The starting design is a 124-residue nanobody set against a putative Se/S carrier protein-like domain-containing protein from Treponema.

Target sequence: MNNEYLITFHTHFQALTCMRILEKNGLVKNGSVVIKLIPVPREVSSSCGTAVRLNLKKDIVFDKNYFNEIERDEFFKLGEDGKYIPV

Starting nanobody: QVQLVESGGGLVQAGDSLTLSCAASGRTFSINNMGWFRQHPGKEREFVASINGIVGILYYADSVKGRFTISRDDVKNMVYLQMNSLKPEDTAVYYCAARLSYDVLDRPETVDYWGQGTQVTVSS

Co-folded model of the target and the binder:
């Protein structure tokens, strides 16, 4: 539950580019990191948009400081109360 | 070609902390995955931790999760392994490893480049 992240983007093209690059990663290919394009949740933004959701198995850590060369807007982590918290 | 040089190994007491460093040189811009393996006396090399510097995904062996932290500095071409709460079972030669592809770095046969290794000895 707490190992879920959301990435927002300035454009739909950026979200698609992010998906393409993530799909090459071996942990994504083997299902250890599950990715999905979703509409930006209303709690995150009242504007329409596309986000990438990441769900990671317990042995896997996401660190935004190593999320490089992929254009994006903001990062969120799903909190213990079920709300996305900016990170 | 890529060259990897480890440093920071040594003799420490159980419960101590130690930081290993790995300097990468050569064609480092093509390295997507870097990590650490270790070899216990009389055993084969085993996976410890890896880091992907493009998509921000870090991966740890169960035996070290919560105690070890991998990090990366792409400006300096360095990878680090912070080892906390060391146990005698952590005694091994630690190897820096690199894989050029996007595929997971989790087994010795997936490694494209190895360092020469640095000894870590944890006494009780």
């Amino acid at each position: 539950m707490n190992n879920e992240y959301l990435i927002t983007f300035h454009t739909h093209f950026q979200a698609l580019t992010c998906m393409r690059i993530l799909e090459k990663n071996g942990l994504v290919k083997n299902g250890s990191v599950v990715i999905k394009l979703i509409p930006v949740p209303r709690e995150v933004s009242s504007s329409c948009g596309t986000a990438v959701r990441l769900n990671l198995k317990k042995d896997i850590v996401f660190d935004k400081n190593y999320f490089n060369e992929i254009e994006r807007d903001e990062f969120f982590k799903l909190g213990e109360d079920g709300k996305y918290i900016p990170v | 070609q890529v060259q990897l040089v480890e440093s920071g190994g040594g003799l420490v007491q159980a419960g101590d902390s130690l930081t290993l460093s790995c300097a990468a040189s050569g064609r480092t811009f093509s390295i997507n995955n870097m990590g650490w393996f270790r070899q216990h006396p009389g055993k084969e090399r085993e996976f410890v931790a890896s880091i992907n510097g493009i998509v921000g995904i870090l991966y740890y062996a169960d035996s070290v999760k919560g105690r070890f932290t991998i990090s990366r500095d792409d400006v300096k071409n360095m990878v680090y392994l912070q080892m906390n709460s060391l146990k005698p079972e952590d005694t091994a030669v630690y190897y820096c490893a690199a894989r050029l592809s996007y595929d997971v770095l989790d087994r010795p046969e997936t490694v494209d480049y190895w360092g020469q290794g640095t000894q870590v000895t944890v006494s009780s």

Numbering runs sequentially along each chain, not by an antibody scheme. The binder's CDR2 and adjoining framework form backbone hydrogen bonds with the target's D59, V61, D63, Y66 and N68, while CDR2 side chains rest on the target's L22, L27 and V33. CDR3 meets the target from K24 to K29. Every structure and effect described here comes from comparing computed models, not from measurement. Each step mutates the best design so far, the incumbent, and is judged against it.

The first step changes L to N at position 58 in CDR2, and the variant's predicted binding falls far below the incumbent's. Leucine's backbone hydrogen-bonds to the target's V61, whereas the variant has no reliable placement. Asparagine has the same backbone groups, so its short, polar side chain is the likely difficulty.

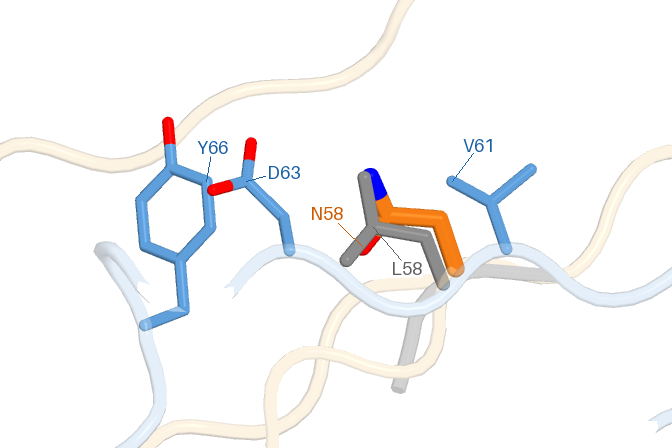
L58N overlaid on the earlier pose near target V61, D63 and Y66, with the old side chain gray, the new one orange and target residues blue. In every panel, a dashed line is a polar contact in that particular model; only those that persist from model to model count as bonds in the text.

The next step combines N to Y at position 52, I to L at 57 and Y to F at 59, a set predicted to enhance affinity. Y52 reaches the target's L27, and L57 adds that residue to its contact with target V33. F59 trades target L27 for I60 and stays against D59. The binder's D62 gains a salt bridge to target K58, while its G53 loses a hydrogen bond to target N68. Better nonpolar packing may explain the gain, though no single mutation can be credited. This variant becomes the incumbent.

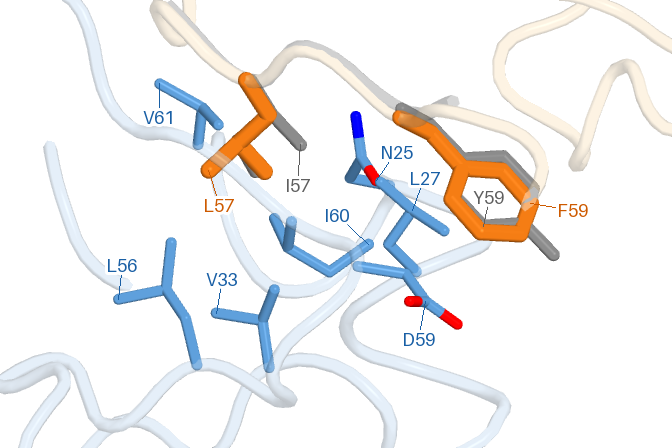
I57L and Y59F with target L27, V33, D59 and I60.

After D to G at position 103 in CDR3, predicted affinity is sharply reduced. D103 began with a salt bridge to target K29 but only grazes G26 and K29 in the incumbent. Such light contact does not explain why the variant lacks a dependable pose.

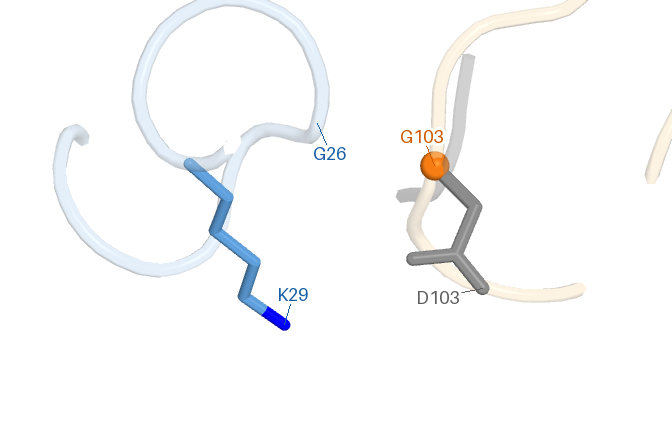
D103G overlaid on the earlier pose beside target G26 and K29.

With V to F at position 104, the variant is expected to bind far less well than the incumbent. Valine lies against the target's G26 and L27, while phenylalanine keeps only G26. The ring may be too bulky to settle against this helical surface.

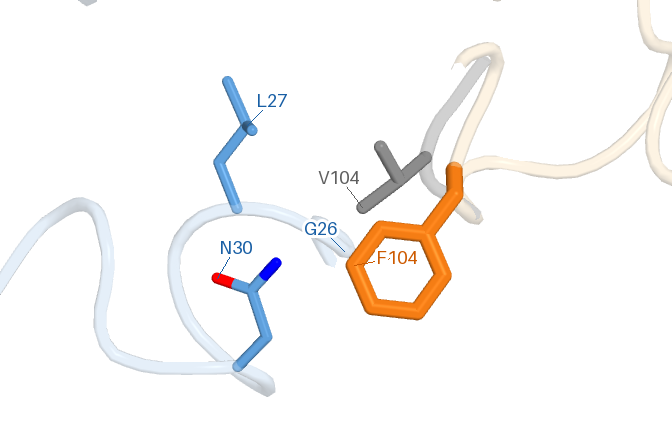
V104F with target G26, L27 and N30.

Together, Y to Q at position 52, V to A at 55 and L to I at 58 are predicted to reduce affinity. Q52 and A55 only brush the target's L27 and L22, where their predecessors packed. I58 keeps the backbone bond to target V61 but packs against Y66 instead, and the binder's D62 loses its salt bridge. Thinner nonpolar contact is a plausible shared cause.

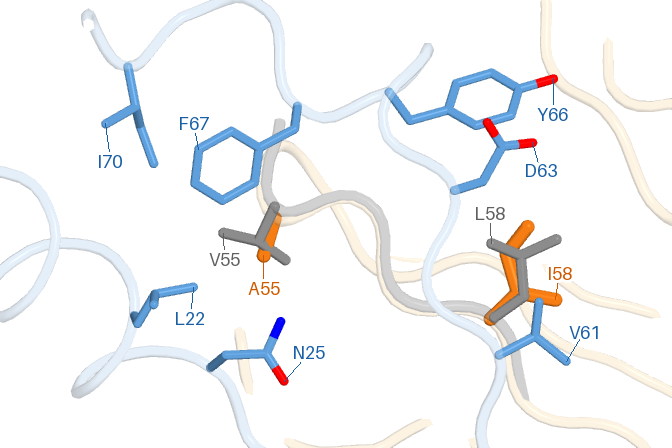
L58I and V55A with target L22, V61 and Y66.

Computed affinity drops steeply after Y to F at position 52, L to W at 57 and F to M at 59. W57 touches much more of the target, including L22, L54, F62 and F67, and hydrogen-bonds to its N25, which F52 also reaches. However, M59 leaves target D59 and I60 for L27, the binder's Y60 loses its backbone bond to target D59, and the binder's D62 salt bridge disappears. The added bulk may displace the strand pairing, so more contact need not mean a better fit.

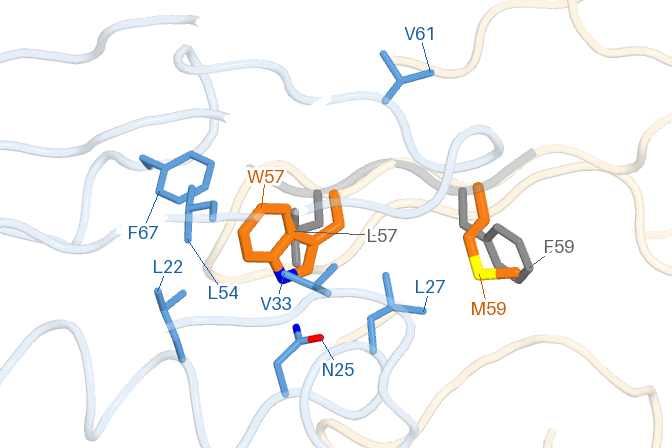
L57W and F59M with target L22, N25, L27, V33 and F67.

The variant with Y to D at position 52 parallels the incumbent in predicted binding and does not replace it. Aspartate gives up the packing on target L27 and merely skims N25 and Y66, which suggests that the tyrosine's contact is dispensable.

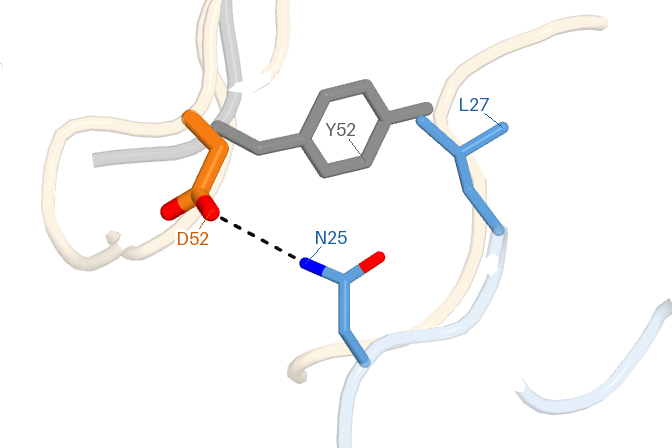
Y52D with target N25 and L27.

V to F at position 55 is predicted to be strongly affinity-reducing. Valine fits against the target's L22, but the phenylalanine variant cannot be placed with confidence. The site probably lacks room for a ring.

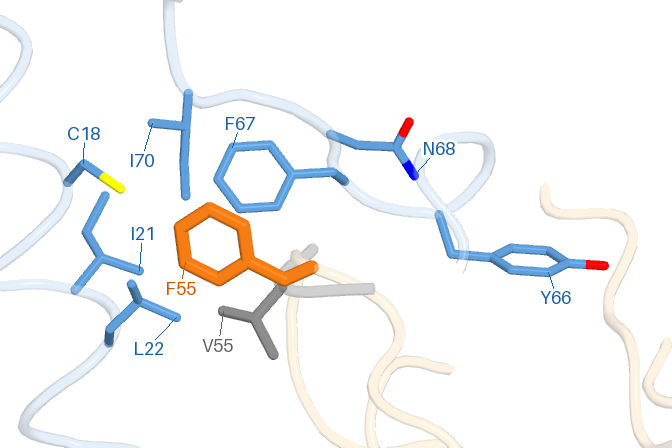
V55F overlaid on the earlier pose among target I21, L22, Y66 and F67.

After D to H at position 103, expected affinity is much lower, and no convincing complex emerges. Since glycine also fared badly, aspartate may contribute through its charge near target K29 or by shaping CDR3. Its sparse contacts cannot settle which.

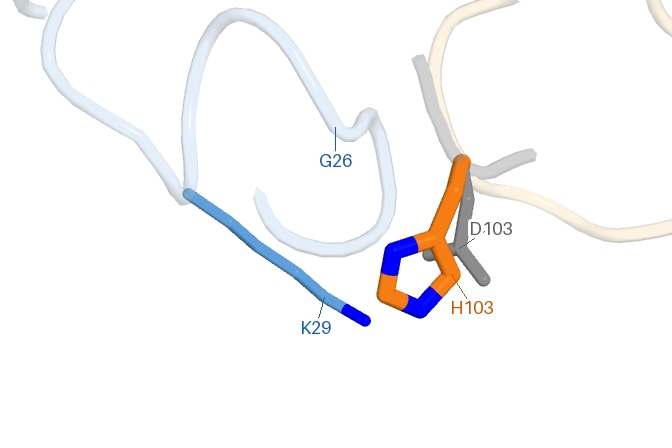
D103H overlaid on the earlier pose beside target G26 and K29.

A variant carrying G to I at position 56, L to I at 57 and L to Q at 58 is predicted to underperform the incumbent by a wide margin. These positions supplied backbone bonds to the target's V61, D63 and Y66 and packing on its L27 and V33, and the pose is now uncertain. A branched side chain in place of glycine could crowd the backbone pairing, but that effect is not isolated.

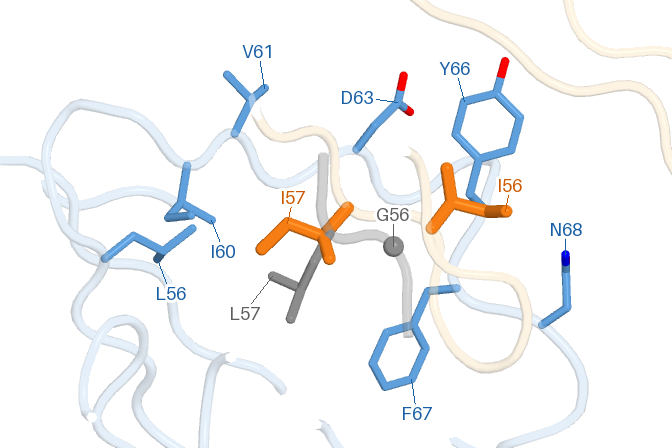
G56I and L57I overlaid on the earlier pose near target I60, V61, D63 and Y66.

G to E at position 56, L to W at 58 and V to Y at 104 are together computed to weaken binding severely. No reliable pose remains. Each adds bulk where the binder lay close to the target: at D63 and Y66, at V61, and at G26 and L27, respectively. Any of them could be responsible.

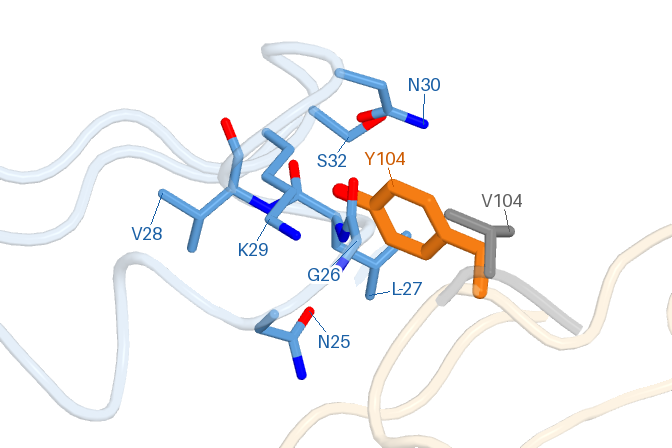
V104Y overlaid on the earlier pose near target G26, L27 and N30.

Predicted affinity after Y to V at position 52 is greatly reduced, and the binding position is unresolved. Lost packing on target L27 seems an insufficient reason, because aspartate lost it without penalty. Valine's branching next to the backbone may suit the loop poorly.

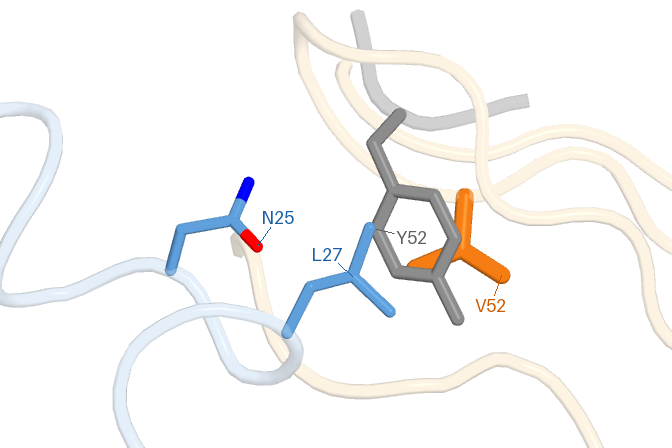
Y52V with target N25 and L27.

With L to Q at position 58 alone, modelled binding trails the incumbent's. Glutamine preserves both the backbone bond and the packing at target V61, and the binder's Y52 and L57 even gain contacts with target N25 and F62. The contacts thus do not explain the decline, though both amides tried alone here suggest a preference for a nonpolar side chain.

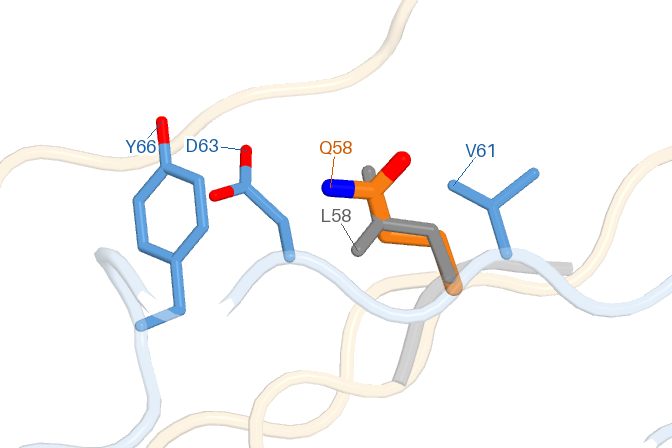
L58Q with target V61, D63 and Y66.

F to K at position 59 is predicted to enhance affinity. Lysine keeps the packing on the target's D59 and I60 and adds a salt bridge to that aspartate. The binder's V55 gains a backbone bond to target Y66, and its D62 no longer sits close to the like-charged target D59. A long chain with a positive tip seems to supply both packing and charge complementarity. This variant is the new incumbent.

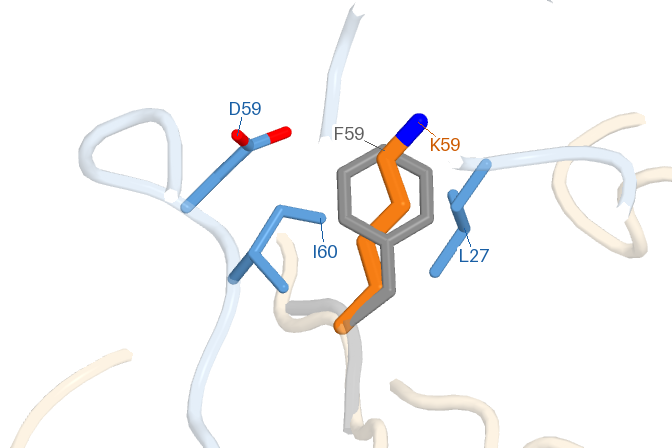
F59K with target L27, D59 and I60.

Expected affinity plunges after L to A at position 57, K to R at 59 and Y to F at 102, leaving no trustworthy pose. Alanine shortens the side chain that covered target L27 and V33, arginine reshapes the partner of target D59, and phenylalanine removes a hydroxyl from the residue on target K24. Their individual effects cannot be separated.

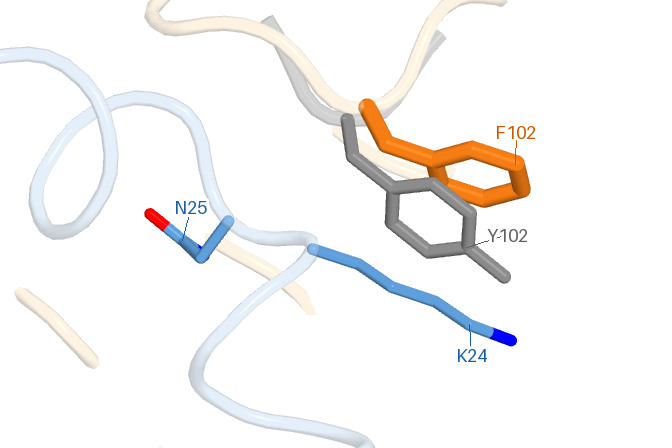
Y102F overlaid on the earlier pose beside target K24 and N25.

The variant with Y to N at position 52, which restores the starting residue, is predicted to bind less well than the incumbent. N52 still touches target L27 and forms a backbone hydrogen bond with N25. The binder's V55 gains contacts with target F67 and I70, but its I54 and V55 lose backbone bonds to target N68 and Y66, and its L57 leaves target L27. The cost appears to arise from a shift in the surrounding loop.

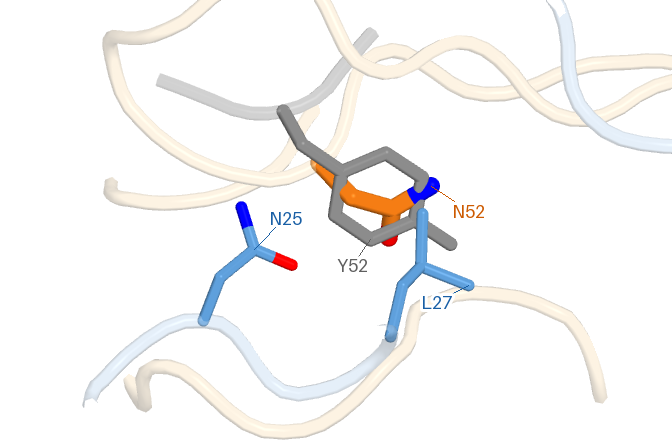
Y52N with target N25 and L27.

I to R at position 54 is computed to enhance affinity. Isoleucine packed on the target's N68 and E69, with a backbone bond to N68. Arginine keeps that bond and adds both a backbone bond and a salt bridge to E69, so a positive side chain appears better matched to this acidic loop position. The variant becomes the incumbent.

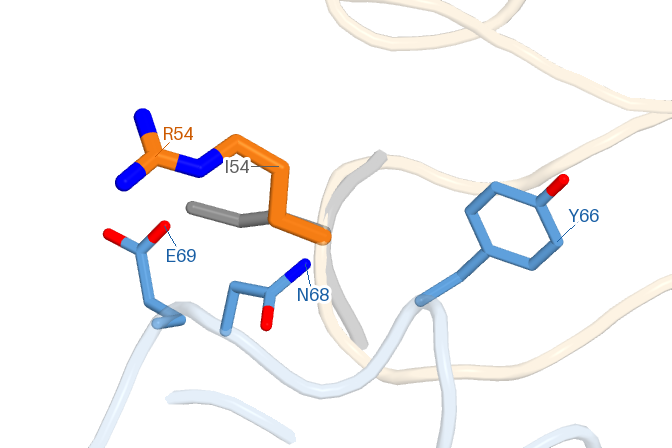
I54R with target Y66, N68 and E69.

After Y to W at position 52, G to L at 56 and L to F at 58, predicted affinity is far lower and the complex is poorly defined. All three enlarge residues that met the target at L27, at D63 and Y66, and at V61, respectively. Crowding is plausible, though no one mutation can be blamed.

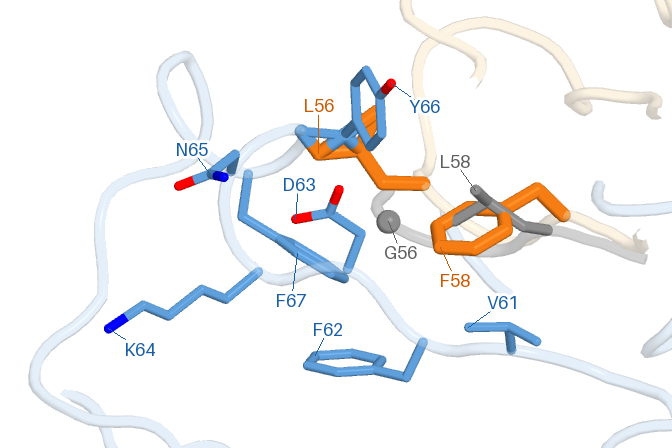
G56L and L58F overlaid on the earlier pose near target V61, D63 and Y66.

The best design overall carries N to Y at position 52, I to R at 54, I to L at 57 and Y to K at 59. Its modelled interface is confident, and its predicted binding is far better than the starting design's.

Final nanobody: QVQLVESGGGLVQAGDSLTLSCAASGRTFSINNMGWFRQHPGKEREFVASIYGRVGLLKYADSVKGRFTISRDDVKNMVYLQMNSLKPEDTAVYYCAARLSYDVLDRPETVDYWGQGTQVTVSS

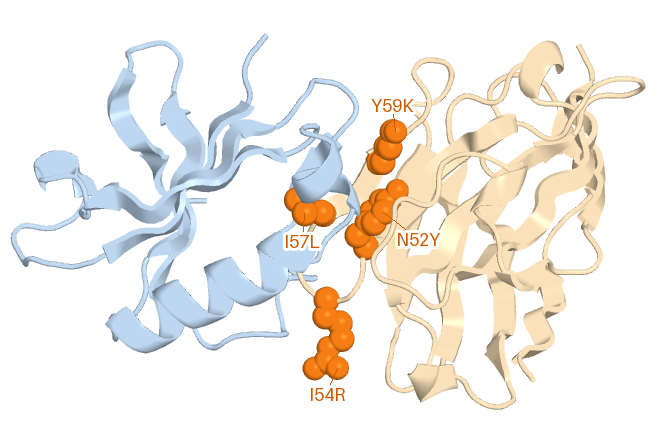
The final complex, with the target pale blue, the binder pale orange and the side chains that differ from the start as orange spheres.

For this target, the predictions favor a binder whose positions 54 to 60 pair backbone to backbone with the target between D59 and E69. Positive side chains suit both ends: binder K59 against target D59, and binder R54 against target E69. Between them, the models prefer moderately sized nonpolar residues, with V55 on target L22, L57 on target L27 and V33, and L58 beside target V61. Glycine is the safest choice at binder position 56, although it was only replaced alongside other mutations. Binder position 52 accepts tyrosine or aspartate, while CDR3 does best keeping Y102, D103 and V104 along the target's K24 to K29. The predictions argue against phenylalanine at binder positions 55 and 104, amides at 58, valine or asparagine at 52, glycine or histidine at 103, and enlarging several closely packed residues at once.